# Binder side chains at the surface of a UBP-type domain

The target is a UBP-type domain-containing protein from Sporadotrichida.

Target sequence: MGGFAAVYPKTDCPHCVPENIKPLAEMIASGKKVTDPCTQCQVGGEVWLCLTCAEVHCSRYVEGHMALHNASEGHPLVFSFADFSYWCYICDSYVIHATLNHHKEGAAECFYKQKFGAESDADAIIQKMRESKHEPKDE

Starting minibinder: SPIRLIIFLFFTERGANKYVLRLKDKIIKIIKEFIRNNPPDSRFIITFRITVKEITDEERKEIERIVKEILKEARKENPKVRAVLKIFKVQ

Co-folded model of the target and the binder:
């Protein structure tokens, strides 16, 4: 049995506001890199950047430390170092928004060159398979 | 700014590679239509998120090969397309 779906990001997330989004220049100046690991378990790759406080934590497919961060701090918006998607925990959805385009443009430029600049254009980037203790949810 | 599309696939049994192969042409069509419906010269990142309960290393490698073929076809439409393949094994 198998399932297939194509998902397009939500365009009307009300949480994509400047109060929730730390300036990218501050994150870059502090040395953030797409290779930064989860601060709690040190896994790389399948991690999120919190757009409010710049902490890096792993996704639900690893140990779920970013979900714990959201539960603890209430910061709704995260950016994936794995595939550059944006997620809102309040909307429970991938998001795209004009406010993120400004931040995303800077993140995409700096982080995009880090992620794709030296790699062959013909090759997909392969994320290492992880065993999950729980059935994955969207994130 | 890269434009995102996420392709979710979920399989409860062995043989995910065969199912992905069967869907290959449909996935290519969806991606090409998505590219055409967005501004020219856009950058794209297509995420293939595949969740499986059972998979062998051979099956994983075949899925990787099929995704690379999909990317090659998508790049005929727009050379700025990138892919990220995520395969997660669930209990």
């Amino acid at each position: 049995m198998g399932g297939f779906a194509a998902v397009y990001p939500k365009t009307d997330c009300p949480h994509c506001v400047p109060e929730n989004i730390k300036p990218l220049a501050e994150m870059i100046a502090s040395g953030k890199k797409v290779t930064d690991p989860c601060t709690q378990c040190q896994v790389g790759g399948e991690v999120w950047l919190c757009l409010t406080c710049a902490e890096v934590h792993c996704s639900r497919y690893v140990e779920g430390h970013m979900a714990l961060h959201n539960a603890s701090e209430g910061h709704p918006l995260v950016f994936s170092f794995a595939d550059f998607s944006y997620w809102c925990y309040i909307c429970d959805s991938y998001v795209i928004h004009a406010t993120l385009n400004h931040h995303k443009e800077g993140a995409a430029e700096c982080f995009y060159k880090q992620k794709f600049g030296a790699e062959s254009d013909a090759d997909a980037i392969i994320q290492k398979m992880r065993e999950s203790k729980h059935e994955p949810k969207d994130e | 700014s890269p434009i995102r599309l996420i392709i979710f696939l979920f399989f409860t049994e062995r043989g995910a590679n065969k199912y992905v192969l069967r869907l290959k042409d449909k996935i290519i069509k969806i991606i090409k239509e998505f590219i055409r419906n967005n501004p020219p010269d856009s950058r794209f990142i297509i995420t293939f998120r595949i969740t499986v309960k059972e998979i062998t290393d051979e099956e994983r490698k075949e899925i990787e090969r099929i995704v690379k073929e999909i990317l090659k076809e998508a790049r005929k439409e727009n050379p700025k397309v990138r892919a990220v393949l995520k395969i997660f094994k669930v209990q």

All structures and binding effects described here come from computation, and none has been measured.

## The binder's third strand

What does K89->E do in the binder's third strand? Predicted affinity falls. K89 lies against target M129 and makes backbone hydrogen bonds with R130 and S132. Glutamate gains a salt bridge to R130, but its backbone pairs with M129 instead, and binder A83 loses its bond to target I125. The disturbed strand pairing may cost more than the salt bridge repays.

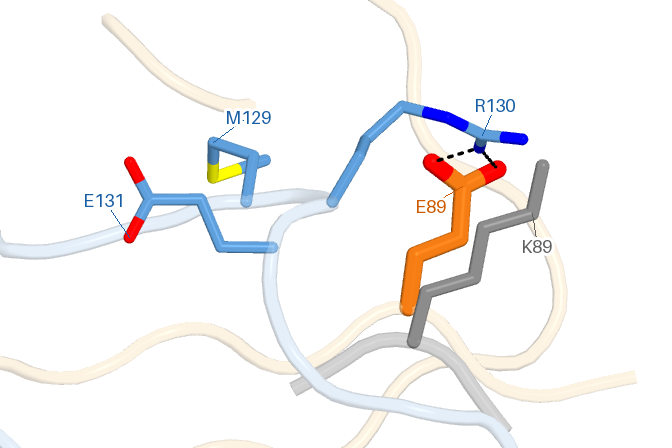
K89->E beside target M129, R130 and E131, with the old side chain gray, the new one orange and target residues blue. Dashes in these pictures mark polar contacts in a single prediction; the text counts only contacts that most of the models share.

How does the neighboring swap F88->Y fare? The score is essentially unchanged. Both rings rest on target Y61, and the added hydroxyl turns packing against target E46 into a hydrogen bond. Binder K86 stops packing against E46, so the trade may be even. F88 stays.

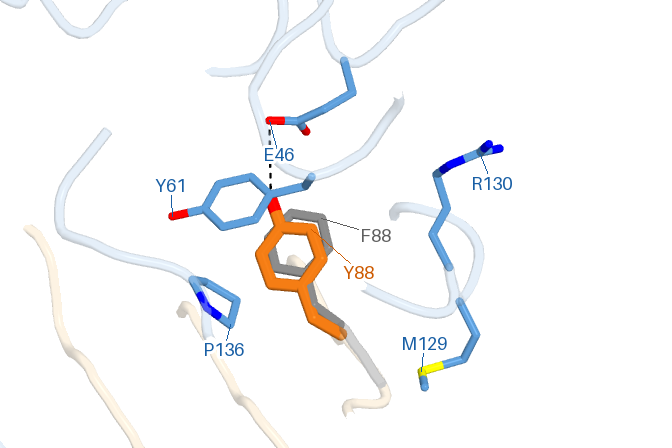
F88->Y with target E46, Y61 and M129.

And K89->D? This variant is inferior to the starting design by the score. Aspartate keeps none of lysine's contacts, the binder shifts, and its I55 leaves target M129. With both acids faring poorly, negative charge may be unwelcome near the target's acid-rich tail.

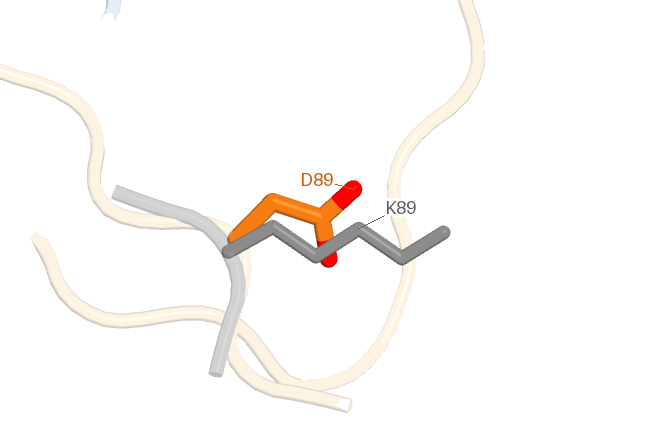
K89->D with the old binder laid onto the new pose and no target residue close enough to draw.

## The first strand and its neighbors

What happens when I6->A, F34->W and F88->Y come together? The predicted effect is negative, and the binder docks differently. Its first strand loses I6's backbone bond to target V7 and packing on Y94, while its first helix loses F34's contact with target Y8. Binder Y88 moves to target P9, S85 and I96. Since F88->Y alone is neutral, suspicion falls on the other swaps or the combination.

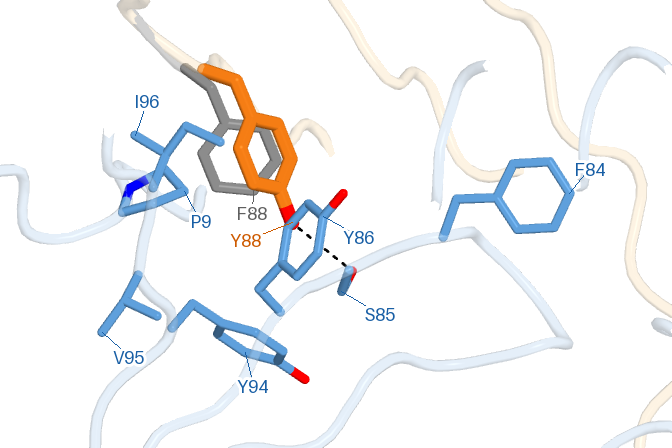
F88->Y near target P9, S85 and I96, with the old binder laid onto the new pose.

What about R4->Q, E13->K and K89->Q? Predicted affinity rises, and all three carry forward in the best design so far. In the first strand, glutamine keeps arginine's hydrogen bond to the backbone of target D83 and trades the one to F84 for S85. Loop position 13 goes from grazing target M1 to no lasting contact, and Q89 only brushes target residues 129 to 132. These contacts do not explain the gain, and no swap can be credited alone.

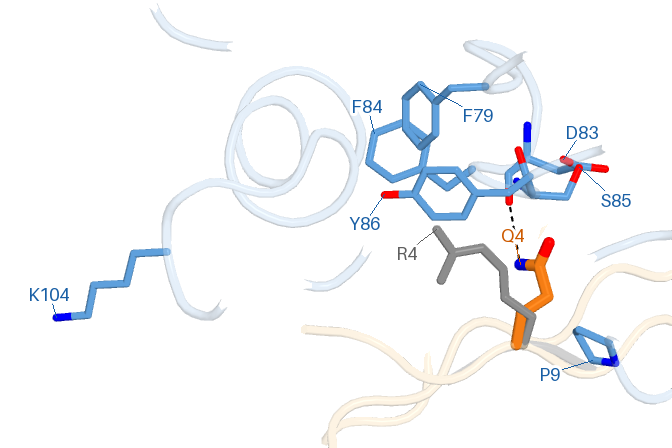
R4->Q beside target D83, F84 and S85.

How does F11->E affect the first strand? It is computed to be unfavorable. The phenyl ring packs against target G2, whereas glutamate hardly reaches M1 or G2. The binder shifts, and its P2 leaves target Y112. A charged group is probably a poor cover for the exposed backbone of glycine.

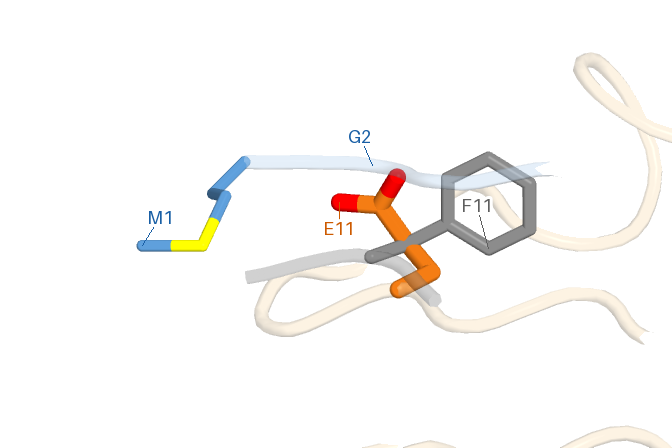
F11->E next to target M1 and G2.

## Around target F116 and D121

What comes of R82->H in the third strand? Predicted affinity holds about level, and the swap is not kept. Arginine packs on target F116 and hydrogen-bonds to the backbone of F116 and A118. Histidine gives up those bonds but packs on both F116 and Y112 and hydrogen-bonds to Y112, apparently a fair exchange.

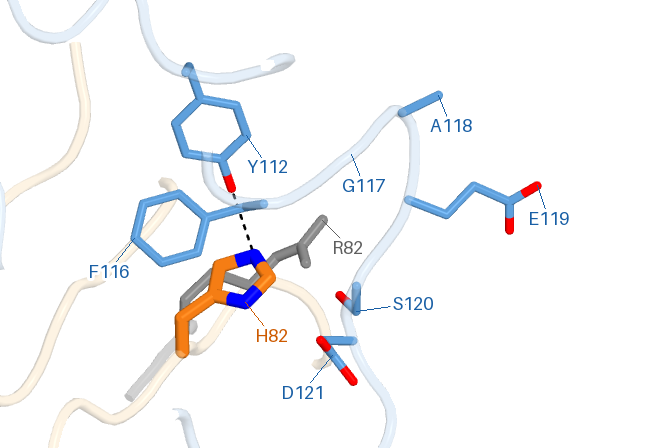
R82->H with target Y112, F116 and A118.

What follows from I45->D, L71->W and R75->T? Predicted affinity falls sharply, with a different docking. In the second strand, I45 sits among target F84, Y112 and F116, an aromatic patch ill suited to a charge, and D45 merely grazes Y61. In the second helix, position 71 goes from brushing target A124 to packing on G3 and F4, and position 75 loses its hydrogen bond to the backbone of target D121. Any of the three could contribute.

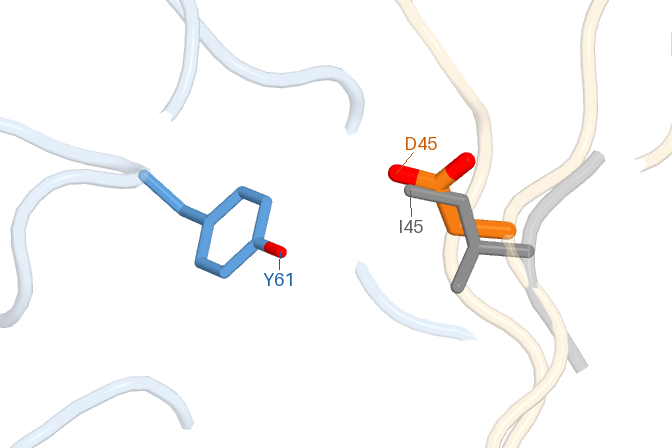
I45->D near target Y61, with the old binder laid onto the new pose.

## Along the target's N-terminal strand

What does L9->K bring to the first strand? Predicted affinity increases, making this the best design so far. Leucine packs on target F4. Lysine instead pairs its backbone with target A5, lies against V7 and forms a salt bridge with D138, while binder I3 gains contacts with target N101 and A108. The strand appears to slide by one residue, so the benefit may reflect the new alignment as well as the charge pair.

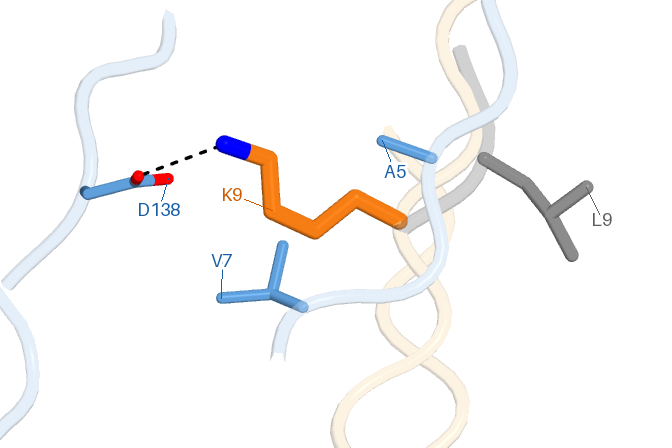
L9->K with target A5, V7 and D138, the old binder laid onto the new pose.

How do F10->L, T47->Y and L85->I fare, one in each strand? The variant is far inferior by the score, and its placement is too uncertain to interpret. Beforehand, F10 packs on target F4, T47 on D83 and L85 on I126, with L85's backbone bonded to I125 and Q127. The change in shape responsible cannot be singled out.

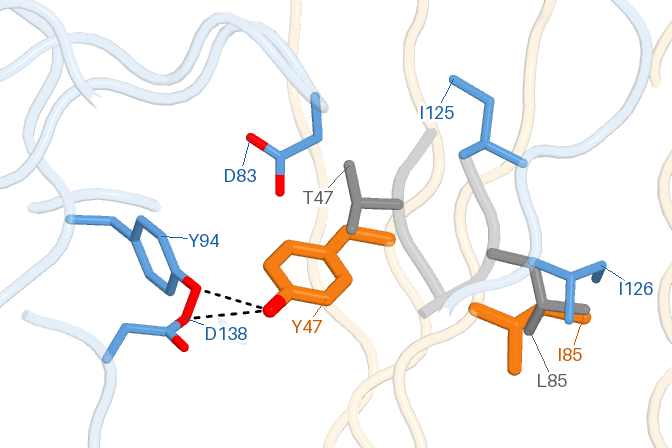
L85->I and T47->Y with target D83, Y94, I125 and I126.

What about L23->F in the first helix? The predicted effect is strongly negative. Leucine packs against target F4, but with phenylalanine the binder settles elsewhere, and the ring only skims target A122 and D123. The space beside F4 probably fits leucine better than a rigid ring.

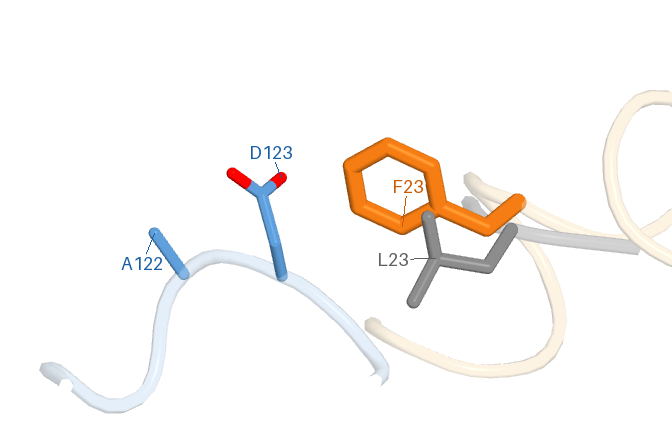
L23->F near target A122 and D123, with the old binder laid onto the new pose.

## Across the sheet and its flanking helices

How does position 82 respond to R82->I? Predicted affinity decreases steeply. Arginine hydrogen-bonds to target Y112 and the backbone of A118 and packs on F116, while isoleucine only packs on Y112. Binder I3 also loses target N101 and A108. Given histidine's neutral result earlier, the site seems to reward hydrogen bonding and contact with F116 more than charge itself.

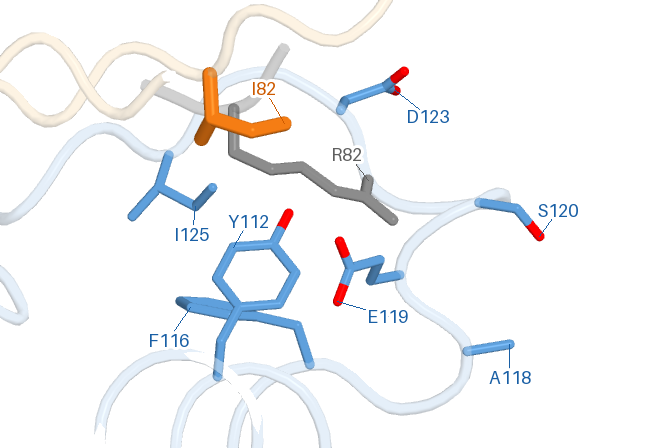
R82->I with target Y112, F116 and A118.

What is the effect of I3->R, K26->I and F88->W? The combination is computed to be highly unfavorable, and no reliable docking emerges. It puts a charge where I3 packs on target A108 and Y112, and a larger ring where F88 meets target E46, Y61 and M129. K26, in the first helix, has only a glancing contact with target F4, but the cause remains unresolved.

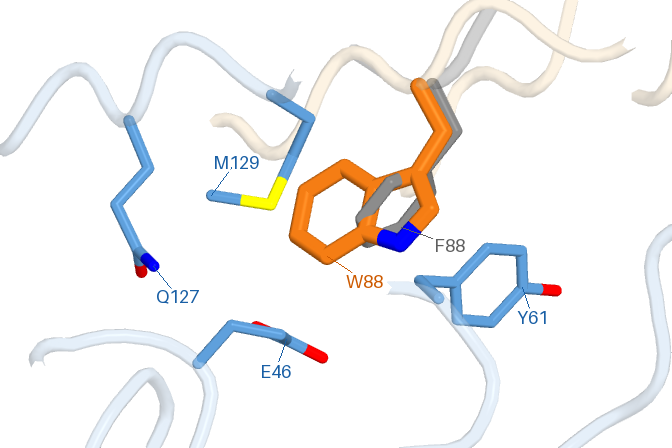
F88->W with target E46, Y61 and M129, the variant laid onto the earlier design's pose.

And I3->K with R49->M and F88->L? Predicted affinity drops a long way as the binder shifts. K3 retains none of isoleucine's contacts. In the second strand, R49 packs on target Y61 and hydrogen-bonds to Y94, whereas methionine just packs on D83 and Y94. L88 keeps target E46 and Y61 but loses M129. A positive charge at position 3 may be a liability, though it is never tested alone.

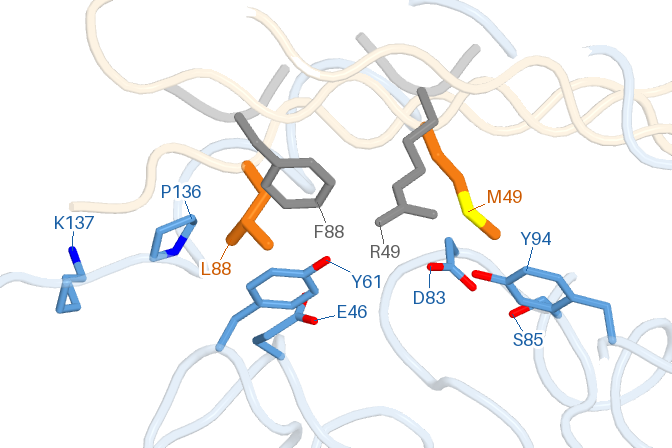
R49->M and F88->L with target E46, Y61, D83 and Y94.

What happens when L23->F joins I45->A and L85->F? The variant is much inferior by the score and has no dependable position on the target. Alanine trims the side chain that packs on target F84 and F116, and the rings add bulk where leucines meet target F4 and I126. L23->F is costly by itself, so little can be concluded about the other two.

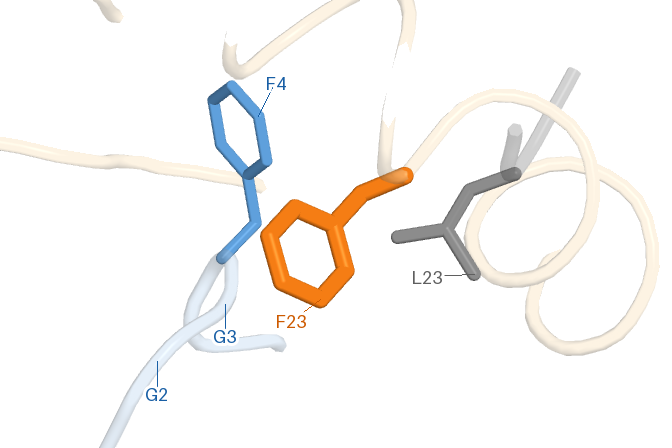
L23->F with target G2, G3 and F4.

How do K9->V, Y19->F and K86->I work together? Predicted affinity decreases. V9 loses the backbone bond to target A5 and the salt bridge to D138. In the first helix, F19 still packs on target G2 and G3 but lacks tyrosine's hydrogen bond to G2. In the third strand, I86 replaces salt bridges to target E46 and D83 with packing on A82, D83 and M129. The lost polar contacts plausibly account for the decline, in unknown shares.

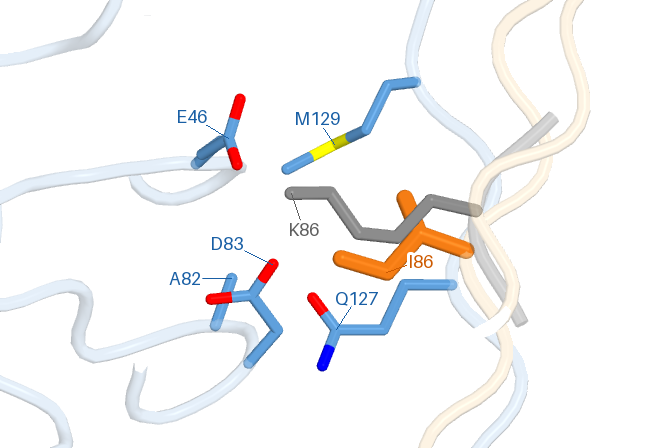
K86->I with target E46, A82, D83 and M129.

What does R75->N do in the second helix? The predicted effect is large and negative. Arginine reaches the backbone of target D121, but asparagine finds no stable partner and the binder docks differently. The earlier variant containing R75->T also loses this bond, suggesting that reach matters here.

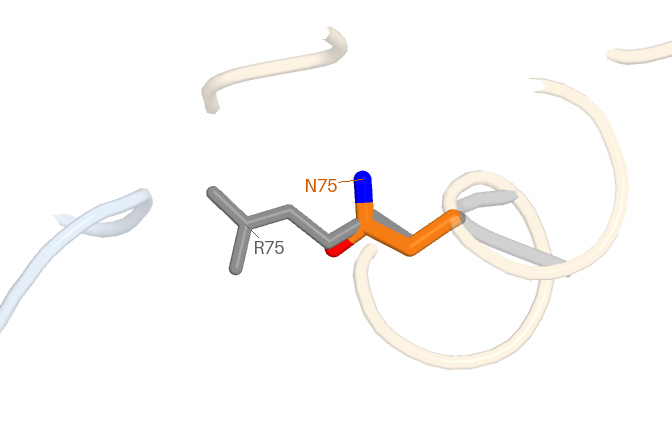
R75->N with the old binder laid onto the new pose and no target residue close enough to draw.

## What the target wants

The best design overall carries R4->Q, L9->K, E13->K and K89->Q. It is far superior to the start by the score, and its interface is confidently predicted.

Final sequence: SPIQLIIFKFFTKRGANKYVLRLKDKIIKIIKEFIRNNPPDSRFIITFRITVKEITDEERKEIERIVKEILKEARKENPKVRAVLKIFQVQ

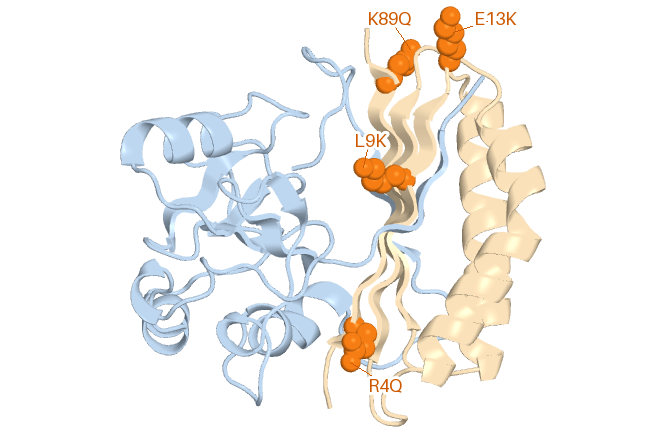
The final complex, with the target pale blue, the binder pale orange and side chains that differ from the start as orange spheres.

The predictions favor a binder that pairs strands with both ends of the target: binder I7, K9 and F11 with target V7, A5 and G3, and binder A83, L85 and Q89 with target I125, Q127 and S132.

They also favor hydrophobic side chains of the right size. Binder L23 meets target F4, F11 covers nearby surface, and F88 rests on Y61, where tyrosine serves about equally. I3 against target A108 and Y112, and I45 against F84 and F116, look worth keeping, though they are changed only in combinations.

Long, basic side chains suit the polar sites: binder K9 near target D138, R75 at the backbone of D121 and, less certainly, K86 by E46 and D83. Position 82 does well with arginine or histidine, which both hydrogen-bond and pack on target F116.

The predictions argue against acids at binder positions 11 and 89, phenylalanine at 23, isoleucine at 82 and a short side chain at 75.